# Swapping residues in a minibinder against a Streptomyces kinase-domain protein

The target is a phosphoribulokinase/uridine kinase domain-containing protein from Streptomyces.

Target sequence: MTGPATGATEAPVLLIGGGAGSGKSELAKGLAAADPGLAVVHLDDFYHSDPDAGVTVEKLDGTGLVLDRAHPGSLDLVRALAAVDRARAARAVVVEGVFALCFPELRERAALSVYVDTPDDVRLARKMLRKLQAGEPDAVLMLRNHLHFSRPRHATHIAPTRRHADLVLDGLEPVPGLVAATAAAFAAAAY

Starting binder: MSEPHPVLELEYDPDFIDDNGRRGGRRLIYRSTSDPSVESLSPAEMLERIAEFARETKEEKARQ

Computed backbone of the complex, before any changes:
């Protein structure tokens, strides 16, 4: 415990957006490691469990419909906002996710919005490496899903949210530098 | 031929949308450069530049 909850009406909120494979999760992890008073909310935890509540697509292997996890309409925003509001019991909150900058409701809560800007080819390579190293066996299907769903969804829903960011980070830079720049900007914006 | 180094700059971006919904404006960019005329900032200098930007932003909003 870094100290008592201060009676501030709102703990400051930092939003970290960027595409899959951009480095946003590593940035959030680095910030939390540097400051144990930060709570981290991962938007990936808040997809609708019922595909009919979100946006659905047919799987490329023809085996049925699934939730389109690349579409912001598939995020359960009500649950996500409730989790963010609960996390404000901490000294400060980091919200990271590909859709972090998509929603006015999240942006209105934020003291700082950050976009991790990483070239598309690097993001794809990082995503593929992570998935294959974690034991995902079907690289061809992963690449087909990228070309058919992830790439156009990123272009439509994620890349344009860079325009809302107060701070744009080159995601090719080493994580410690990204952490330092973000932490300094967040402190200045929050206090 | 200087080595690439990180910089923190206020750069105009015509696509930036600020807190008031206005399109276009200066925002912080953290990126690498090889331009020798742009010096690398120490951590202390980075903090001071960010604090300066925050003060300018608050003053600009107060005038609006």
């Amino acid at each position: 415990m870094t100290g008592p909850a201060t009676g501030a009406t709102e703990a400051p909120v930092l939003l970290i957006g960027g595409g899959a494979g951009s480095g946003k999760s590593e940035l959030a992890k680095g910030l939390a490691a540097a400051d144990p008073g930060l709570a981290v909310v991962h938007l990936d935890d808040f997809y609708h469990s019922d595909p009919d509540a979100g946006v659905t697509v047919e799987k490329l292997d023809g085996t049925g419909l699934v939730l389109d996890r690349a579409h912001p309409g598939s995020l359960d925003l009500v649950r996500a906002l409730a989790a963010v509001d609960r996390a404000r019991a901490a000294r400060a909150v980091v919200v990271e996710g590909v859709f972090a900058l998509c929603f006015p409701e999240l942006r209105e809560r934020a003291a700082l919005s950050v976009y991790v800007d990483t070239p598309d080819d690097v993001r794809l390579a990082r995503k593929m490496l992570r998935k294959l190293q974690a034991g995902e066996p079907d690289a061809v299907l992963m690449l087909r899903n990228h070309l058919h769903f992830s790439r156009p969804r990123h272009a439509t829903h994620i890349a344009p949210t860079r325009r809302h960011a107060d701070l744009v980070l080159d995601g090719l830079e080493p994580v410690p530098g990204l952490v330092a720049a973000t932490a300094a900007a967040f402190a200045a914006a929050a206090y | 031929m200087s080595e690439p180094h990180p910089v923190l700059e206020l750069e105009y971006d015509p696509d930036f949308i600020d807190d008031n919904g206005r399109r276009g404006g200066r925002r912080l960019i953290y990126r690498s450069t090889s331009d020798p005329s742009v010096e690398s900032l120490s951590p202390a200098e980075m903090l001071e530049r960010i604090a300066e930007f925050a003060r300018e932003t608050k003053e600009e909003k107060a005038r609006q």

All structures and binding effects here are predicted by computation rather than measured in a laboratory.

## Step 1: Ile17Asp

Binder loop residue Ile17 rests against target Arg163 and His164, with a backbone hydrogen bond to Arg163. The Ile17Asp variant shows far better predicted binding and becomes the template, the design on which further swaps are made.

Asp17 has no lasting target contact, but its neighbours rearrange. Binder Glu11 forms a salt bridge with target Arg162, binder Asp13 switches from Arg162 to Arg163, and binder Phe16 settles against Arg163. The gain probably comes from this better pairing of charges.

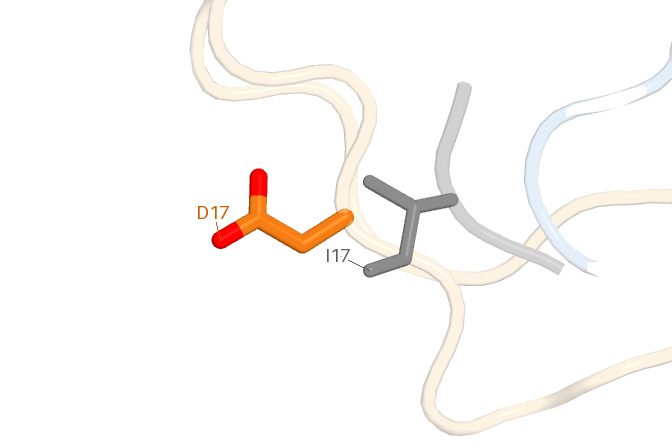
Ile17Asp, with the old binder laid onto the new pose, the old side chain gray and the new orange; target residues, otherwise blue, are too distant to draw. The close-ups each come from a single predicted structure, whose polar contacts are dashed; some don't hold up in repeat predictions, and the text doesn't count them.

## Step 2: Tyr30Ser/Leu47Met

Tyr30, on the binder's second strand, makes backbone hydrogen bonds with target Val168 and Asp170 and nestles among Leu169, Glu173, Leu178 and Ala181. Leu47, on the binder's helix, touches target Ala180 and Ala184. Tyr30Ser/Leu47Met is predicted to render the binder far less potent at binding, so the template stays.

No reliable binding pose emerges. Losing the aromatic ring is a plausible cause, though the swaps are not tested separately.

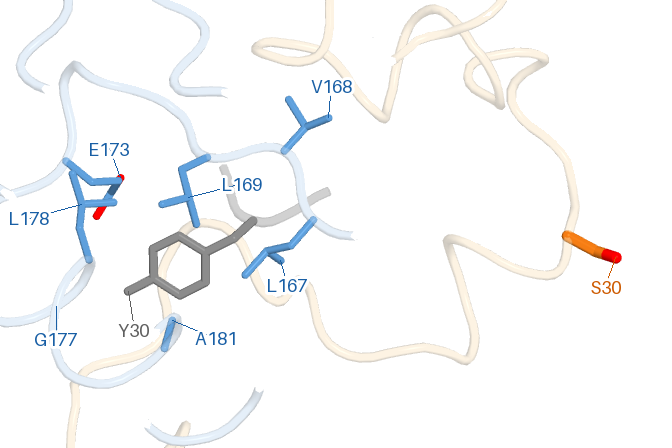
Tyr30Ser laid onto the earlier pose, with target Leu169, Glu173, Leu178 and Ala181.

## Step 3: Ser32Tyr/Arg55Lys

Binder Ser32, on the second strand, hydrogen-bonds with target Asp170 and Glu173, while binder Arg55, on the helix, leans on target Ala188. The double swap greatly reduces predicted affinity and is dropped.

Tyr32 lies against Glu173 without those hydrogen bonds, and Lys55 only grazes Ala188. Either loss could contribute.

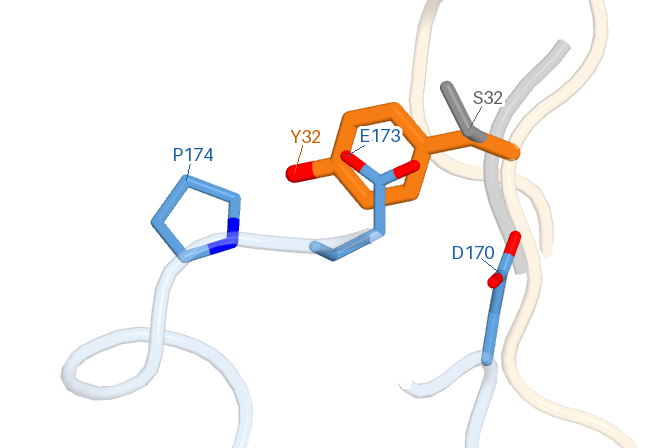
Ser32Tyr beside target Asp170, Glu173 and Pro174.

## Step 4: Pro6Thr/Ala54Trp

Pro6, on the binder's first strand, brushes target Glu173, and Ala54, on its helix, sits against target Ala185. This variant is predicted to bind far less tightly than the template and is set aside.

Thr6 hydrogen-bonds to Glu173, and Trp54 reaches target Leu112, Asp166, Ala188 and Ala189. However, binder Asp13 and Phe16 lose their hold on target Arg163. The bulky ring may disturb how the binder sits, so added contact need not mean a better fit.

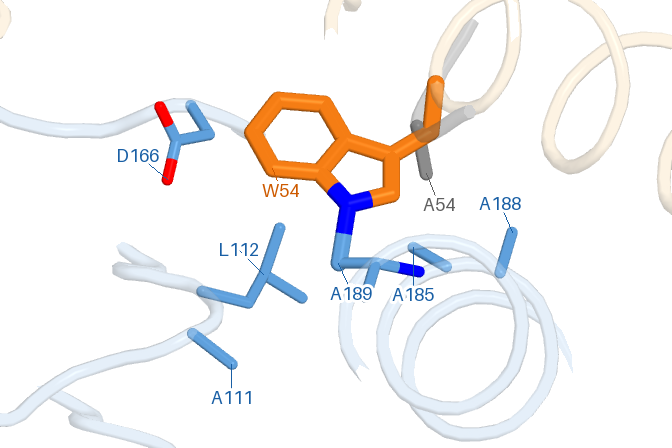
Ala54Trp among target Leu112, Asp166, Ala185, Ala188 and Ala189.

## Step 5: Pro6Ile/Glu9Val/Asp17Ile

Binder Pro6 skims target Glu173, whereas the binder's first-strand Glu9 and loop Asp17 have no stable target partner. With these swaps in place, the binder greatly underperforms the template in prediction, and the variant is discarded.

The complex cannot be modelled with confidence. Restoring Ile17 reverses the first step and is a natural suspect, but the other swaps may share the blame.

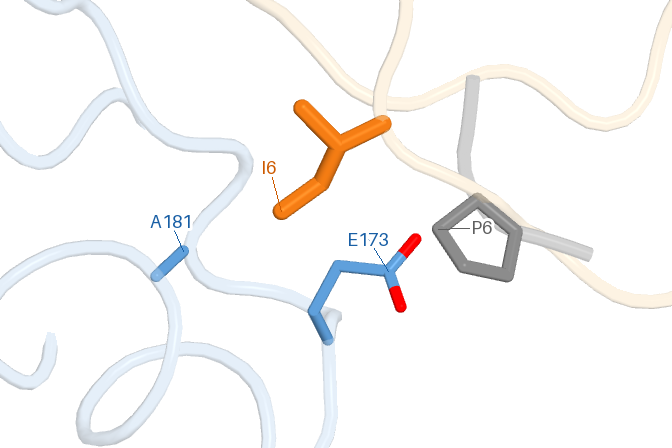
Pro6Ile with target Glu173 and Ala181.

## Step 6: Pro43Asp

Pro43, early in the binder's helix, makes no persistent target contact. The Pro43Asp variant shows poorer predicted binding and is not kept.

Asp43 finds no partner either, and binder Asp13 loses its salt bridge to target Arg163. Proline's rigidity may help position the helix.

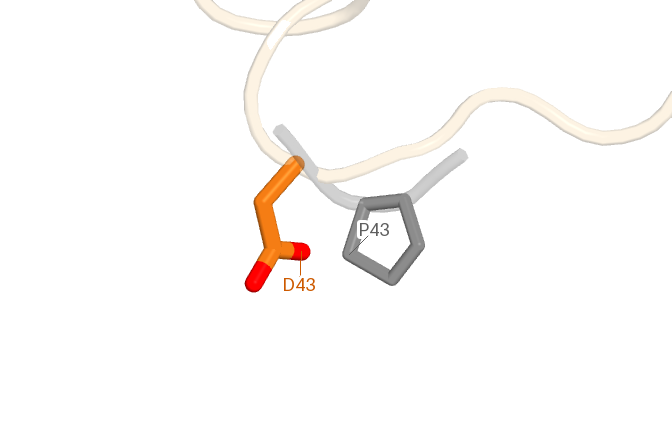
Pro43Asp, with no target residue near enough to draw.

## Step 7: Ile50Trp/Ala51Ile/Thr57Arg

Along the binder's helix, Ile50 rests on target Ala181 and Ala185, Ala51 grazes target Ala184 and Ala188, and Thr57 just reaches target Asp166. These swaps are expected to make binding far less potent, so the template stands.

Trp50 extends to target Leu167 and Ala184, Ile51 loses touch, and Arg57 forms a salt bridge with Asp166. Meanwhile the contacts that binder Glu11, Asp13 and Phe16 gained in step 1 disappear. Extra bulk may displace the binder, although no swap is isolated.

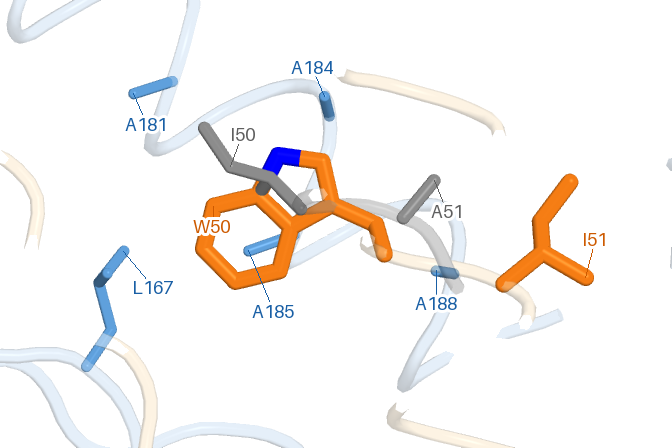
Ile50Trp/Ala51Ile with target Leu167, Ala181, Ala184, Ala185 and Ala188.

## Step 8: Ser40Arg

Ser40 lies in a binder loop without a regular target contact. The Ser40Arg swap sharply reduces predicted affinity and is rejected.

Arg40 gains no target partner, while binder Asp13 releases target Arg163 and binder Phe16 leaves Arg163 and His164. Local contacts do not explain this distant effect.

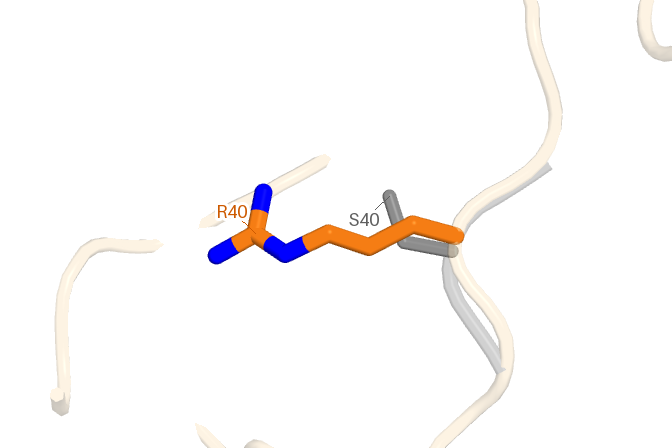
Ser40Arg, with no target residue within drawing range.

## Step 9: Lys61Ser

Lys61, near the end of the binder's helix, forms a salt bridge with target Asp166. The Lys61Ser variant is computed to bind far less tightly than the template, so lysine stays.

Serine, short and uncharged, loses the bridge, and the step 1 contacts with target Arg162 and Arg163 go too. Lys61 probably anchors this end of the helix.

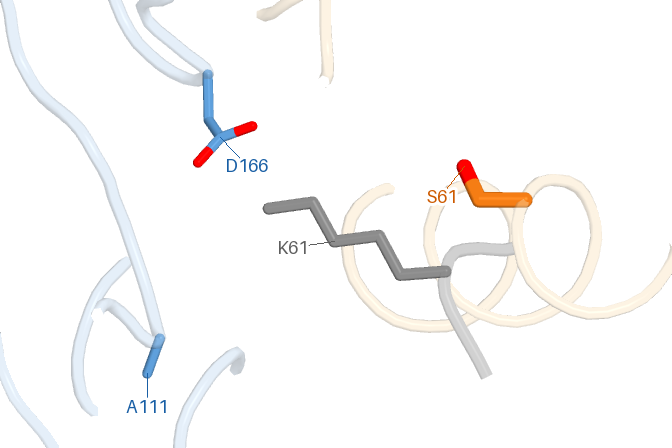
Lys61Ser with target Ala111 and Asp166.

## Step 10: Tyr30Gln/Lys61Gln/Ala62Arg

Binder Tyr30 pairs with the target strand and lies against its Leu169 and nearby Leu178. On the binder's helix, Lys61 bridges to target Asp166 and Ala62 has no steady partner. With these swaps in place, the binder falls far below the template in predicted binding, and none is retained.

The pose is uncertain, as it was when serine replaced Tyr30. That again suggests the ring matters, though removing Lys61 is already costly alone.

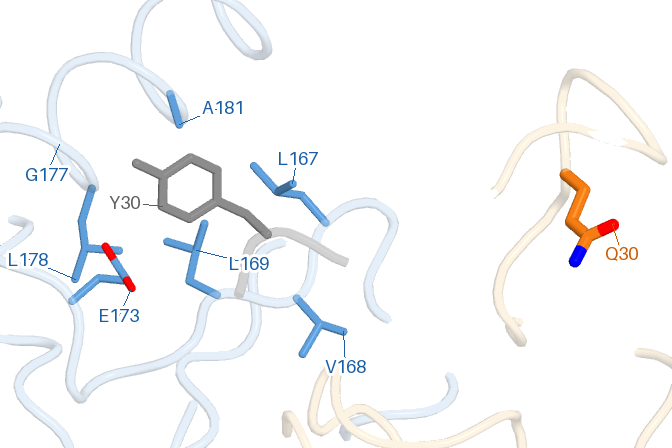
Tyr30Gln laid onto the earlier pose, with target Leu169, Glu173, Leu178 and Ala181.

## Step 11: Ala54Pro

Ala54, within the binder's helix, touches target Ala185. The Ala54Pro variant shows poorer modelled binding, so alanine stays.

Pro54 loses that contact, the pose shifts, and the step 1 arginine contacts are undone. Proline lacks a backbone amide hydrogen and may distort the helix. Together with step 4, this suggests a place for a small, helix-friendly residue.

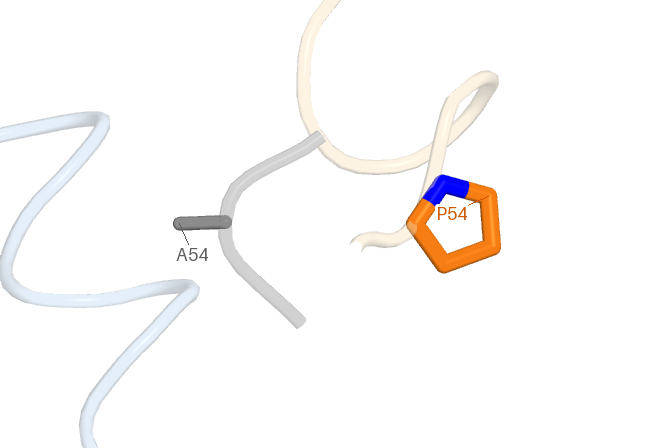
Ala54Pro, with the old binder laid onto the new pose and no target residue close enough to draw.

## Step 12: Ile29Glu

Ile29, on the binder's second strand, lies against target Val168. Ile29Glu is predicted to leave the binder far less potent at binding and is dropped.

Glu29 trades that nonpolar contact for a salt bridge with target Arg162. Binder Glu11 loses Arg162, and binder Asp13 and Phe16 lose Arg163. The new charge probably competes with existing pairs while sacrificing a branched side chain well suited to a strand.

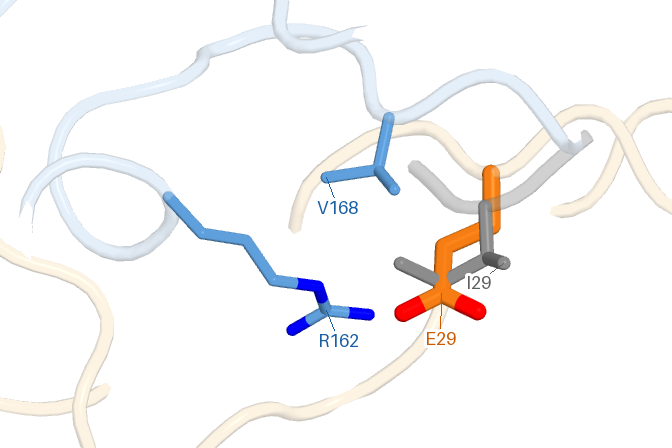
Ile29Glu with target Arg162 and Val168.

## Step 13: Ala62Lys

Ala62, at the end of the binder's helix, has no consistent target contact. The Ala62Lys swap greatly reduces computed affinity, leaving the template unchanged.

Lys62 also stays clear of the target, yet the step 1 arginine contacts vanish again. Nothing at the swapped site explains why.

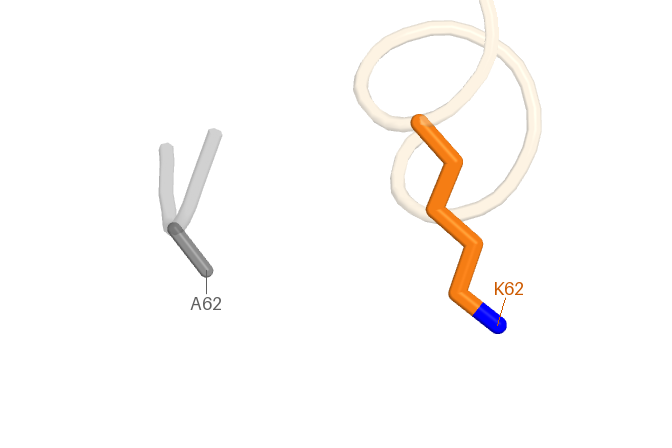
Ala62Lys, with the old binder laid onto the new pose and no target residue in drawing range.

## Step 14: Asp19Glu/Arg27Ile

Binder loop residue Asp19 touches target Pro104 and forms a salt bridge with Arg107. Binder Arg27, on the second strand, lies along target Arg163, Asp166 and Val168 and hydrogen-bonds to the Arg163 backbone, despite the like charge of nearby Arg162. The variant is predicted to bind far less tightly than the template and is discarded.

No dependable pose is found. Isoleucine cannot make side-chain hydrogen bonds, and the longer glutamate may misplace its charge; either could matter.

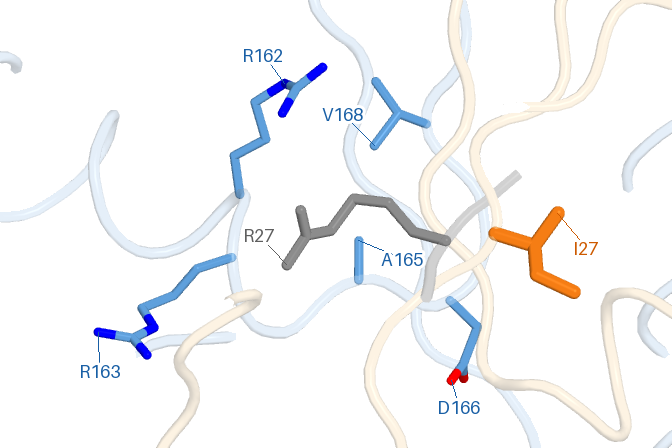
Arg27Ile laid onto the earlier pose, with target Arg162, Arg163, Asp166 and Val168.

## Step 15: Gly25Ala/Val38Ala

Neither Gly25, on the binder's second strand, nor Val38, in a binder loop, holds onto the target. With Gly25Ala/Val38Ala in place, the binder outperforms the template in prediction and replaces it.

Neither alanine makes a lasting target contact, though binder Ser32 now also presses against target Glu173. Replacing a flexible glycine might steady the strand, but the gain belongs to the pair.

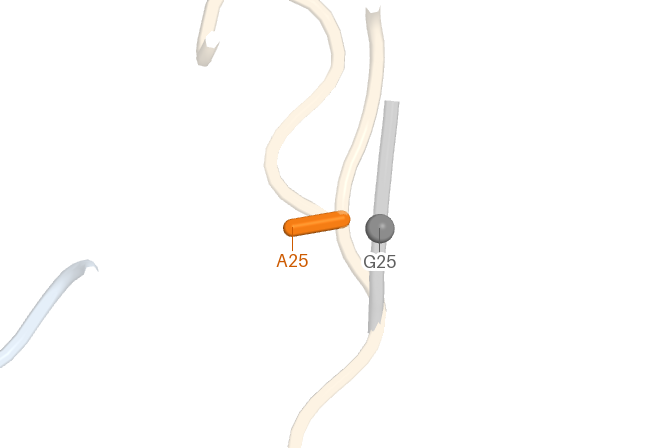
Gly25Ala, with no target residue close enough to show.

## Step 16: His5Phe/Pro6Ile/Thr57Lys

His5 and Pro6, on the binder's first strand, lightly touch target Glu173, and Thr57, on its helix, skims target Asp166. The triple variant shows better predicted binding and becomes the template.

Phe5 has no stable contact, Ile6 rests against Glu173, and Lys57 lies along Asp166 in a salt bridge. These gains may outweigh binder Ser32's lost packing and backbone hydrogen bonds. Ile6 and a positive residue at 57 each appeared in poorer variants earlier, so the accompanying swaps probably matter.

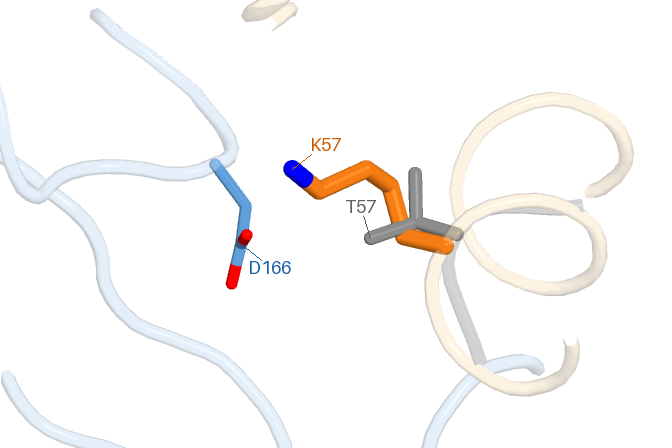
Thr57Lys beside target Asp166.

## Step 17: Phe16Asn

Binder loop residue Phe16 lies against target Arg163 and His164. Phe16Asn is expected to render binding far less potent and is not kept.

Asn16 only brushes Arg163, and binder Asp19 loses its salt bridge with target Arg107. The broad aromatic face probably both covers the target's side chains and positions the loop.

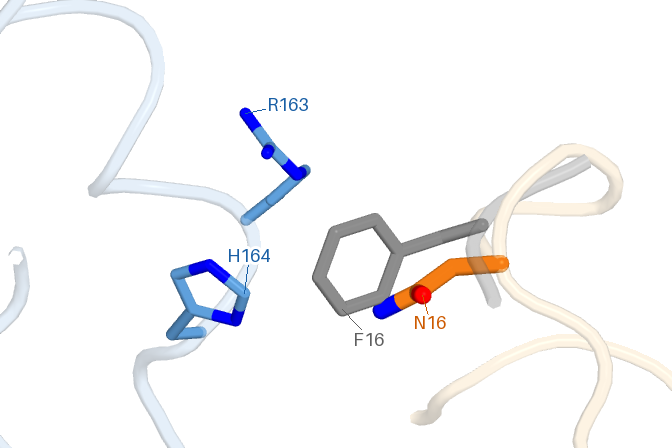
Phe16Asn with target Arg163 and His164.

## The resulting design

The best design is the step 16 template, His5Phe/Pro6Ile/Ile17Asp/Gly25Ala/Val38Ala/Thr57Lys, which is predicted to bind far better than the starting binder.

Final binder: MSEPFIVLELEYDPDFDDDNGRRGARRLIYRSTSDPSAESLSPAEMLERIAEFAREKKEEKARQ

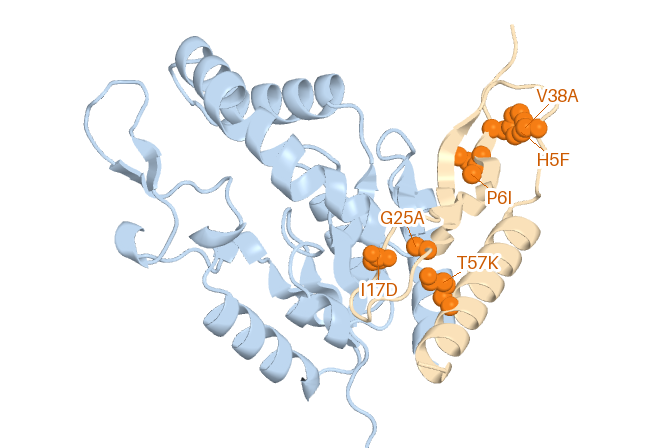
The whole final complex, with the target pale blue, the binder pale orange, and side chains that differ from the start as orange spheres.

## What this target wants from a binder

The predictions favor a binder strand whose Leu28 and Tyr30 pair through their backbones with the target's Asp166 to Asp170 stretch, with a branched nonpolar residue at 29 and, apparently, an aromatic ring at 30. Against the target's alanine-rich helix, the favored binder presents moderate nonpolar side chains at 47 and 50 and a small one at 54.

Around this core, the predictions favor complementary charges. Binder Glu11, Asp13 and Asp19 meet target Arg162, Arg163 and Arg107, respectively, and binder lysines at 57 and 61 meet target Asp166. The binder loop does best with an aromatic residue at 16 and aspartate rather than isoleucine at 17.

They disfavor an acid at binder position 29, proline at 54, and loss of Phe16 or Lys61. Combined swaps also caution against replacing Arg27, Tyr30 or Ser32, or putting tryptophan on the helix face. Above all, they favor preserving the contacts around target Arg162 and Arg163, which many poorer variants disturb even when swapped far away, at binder positions 40, 43 or 62.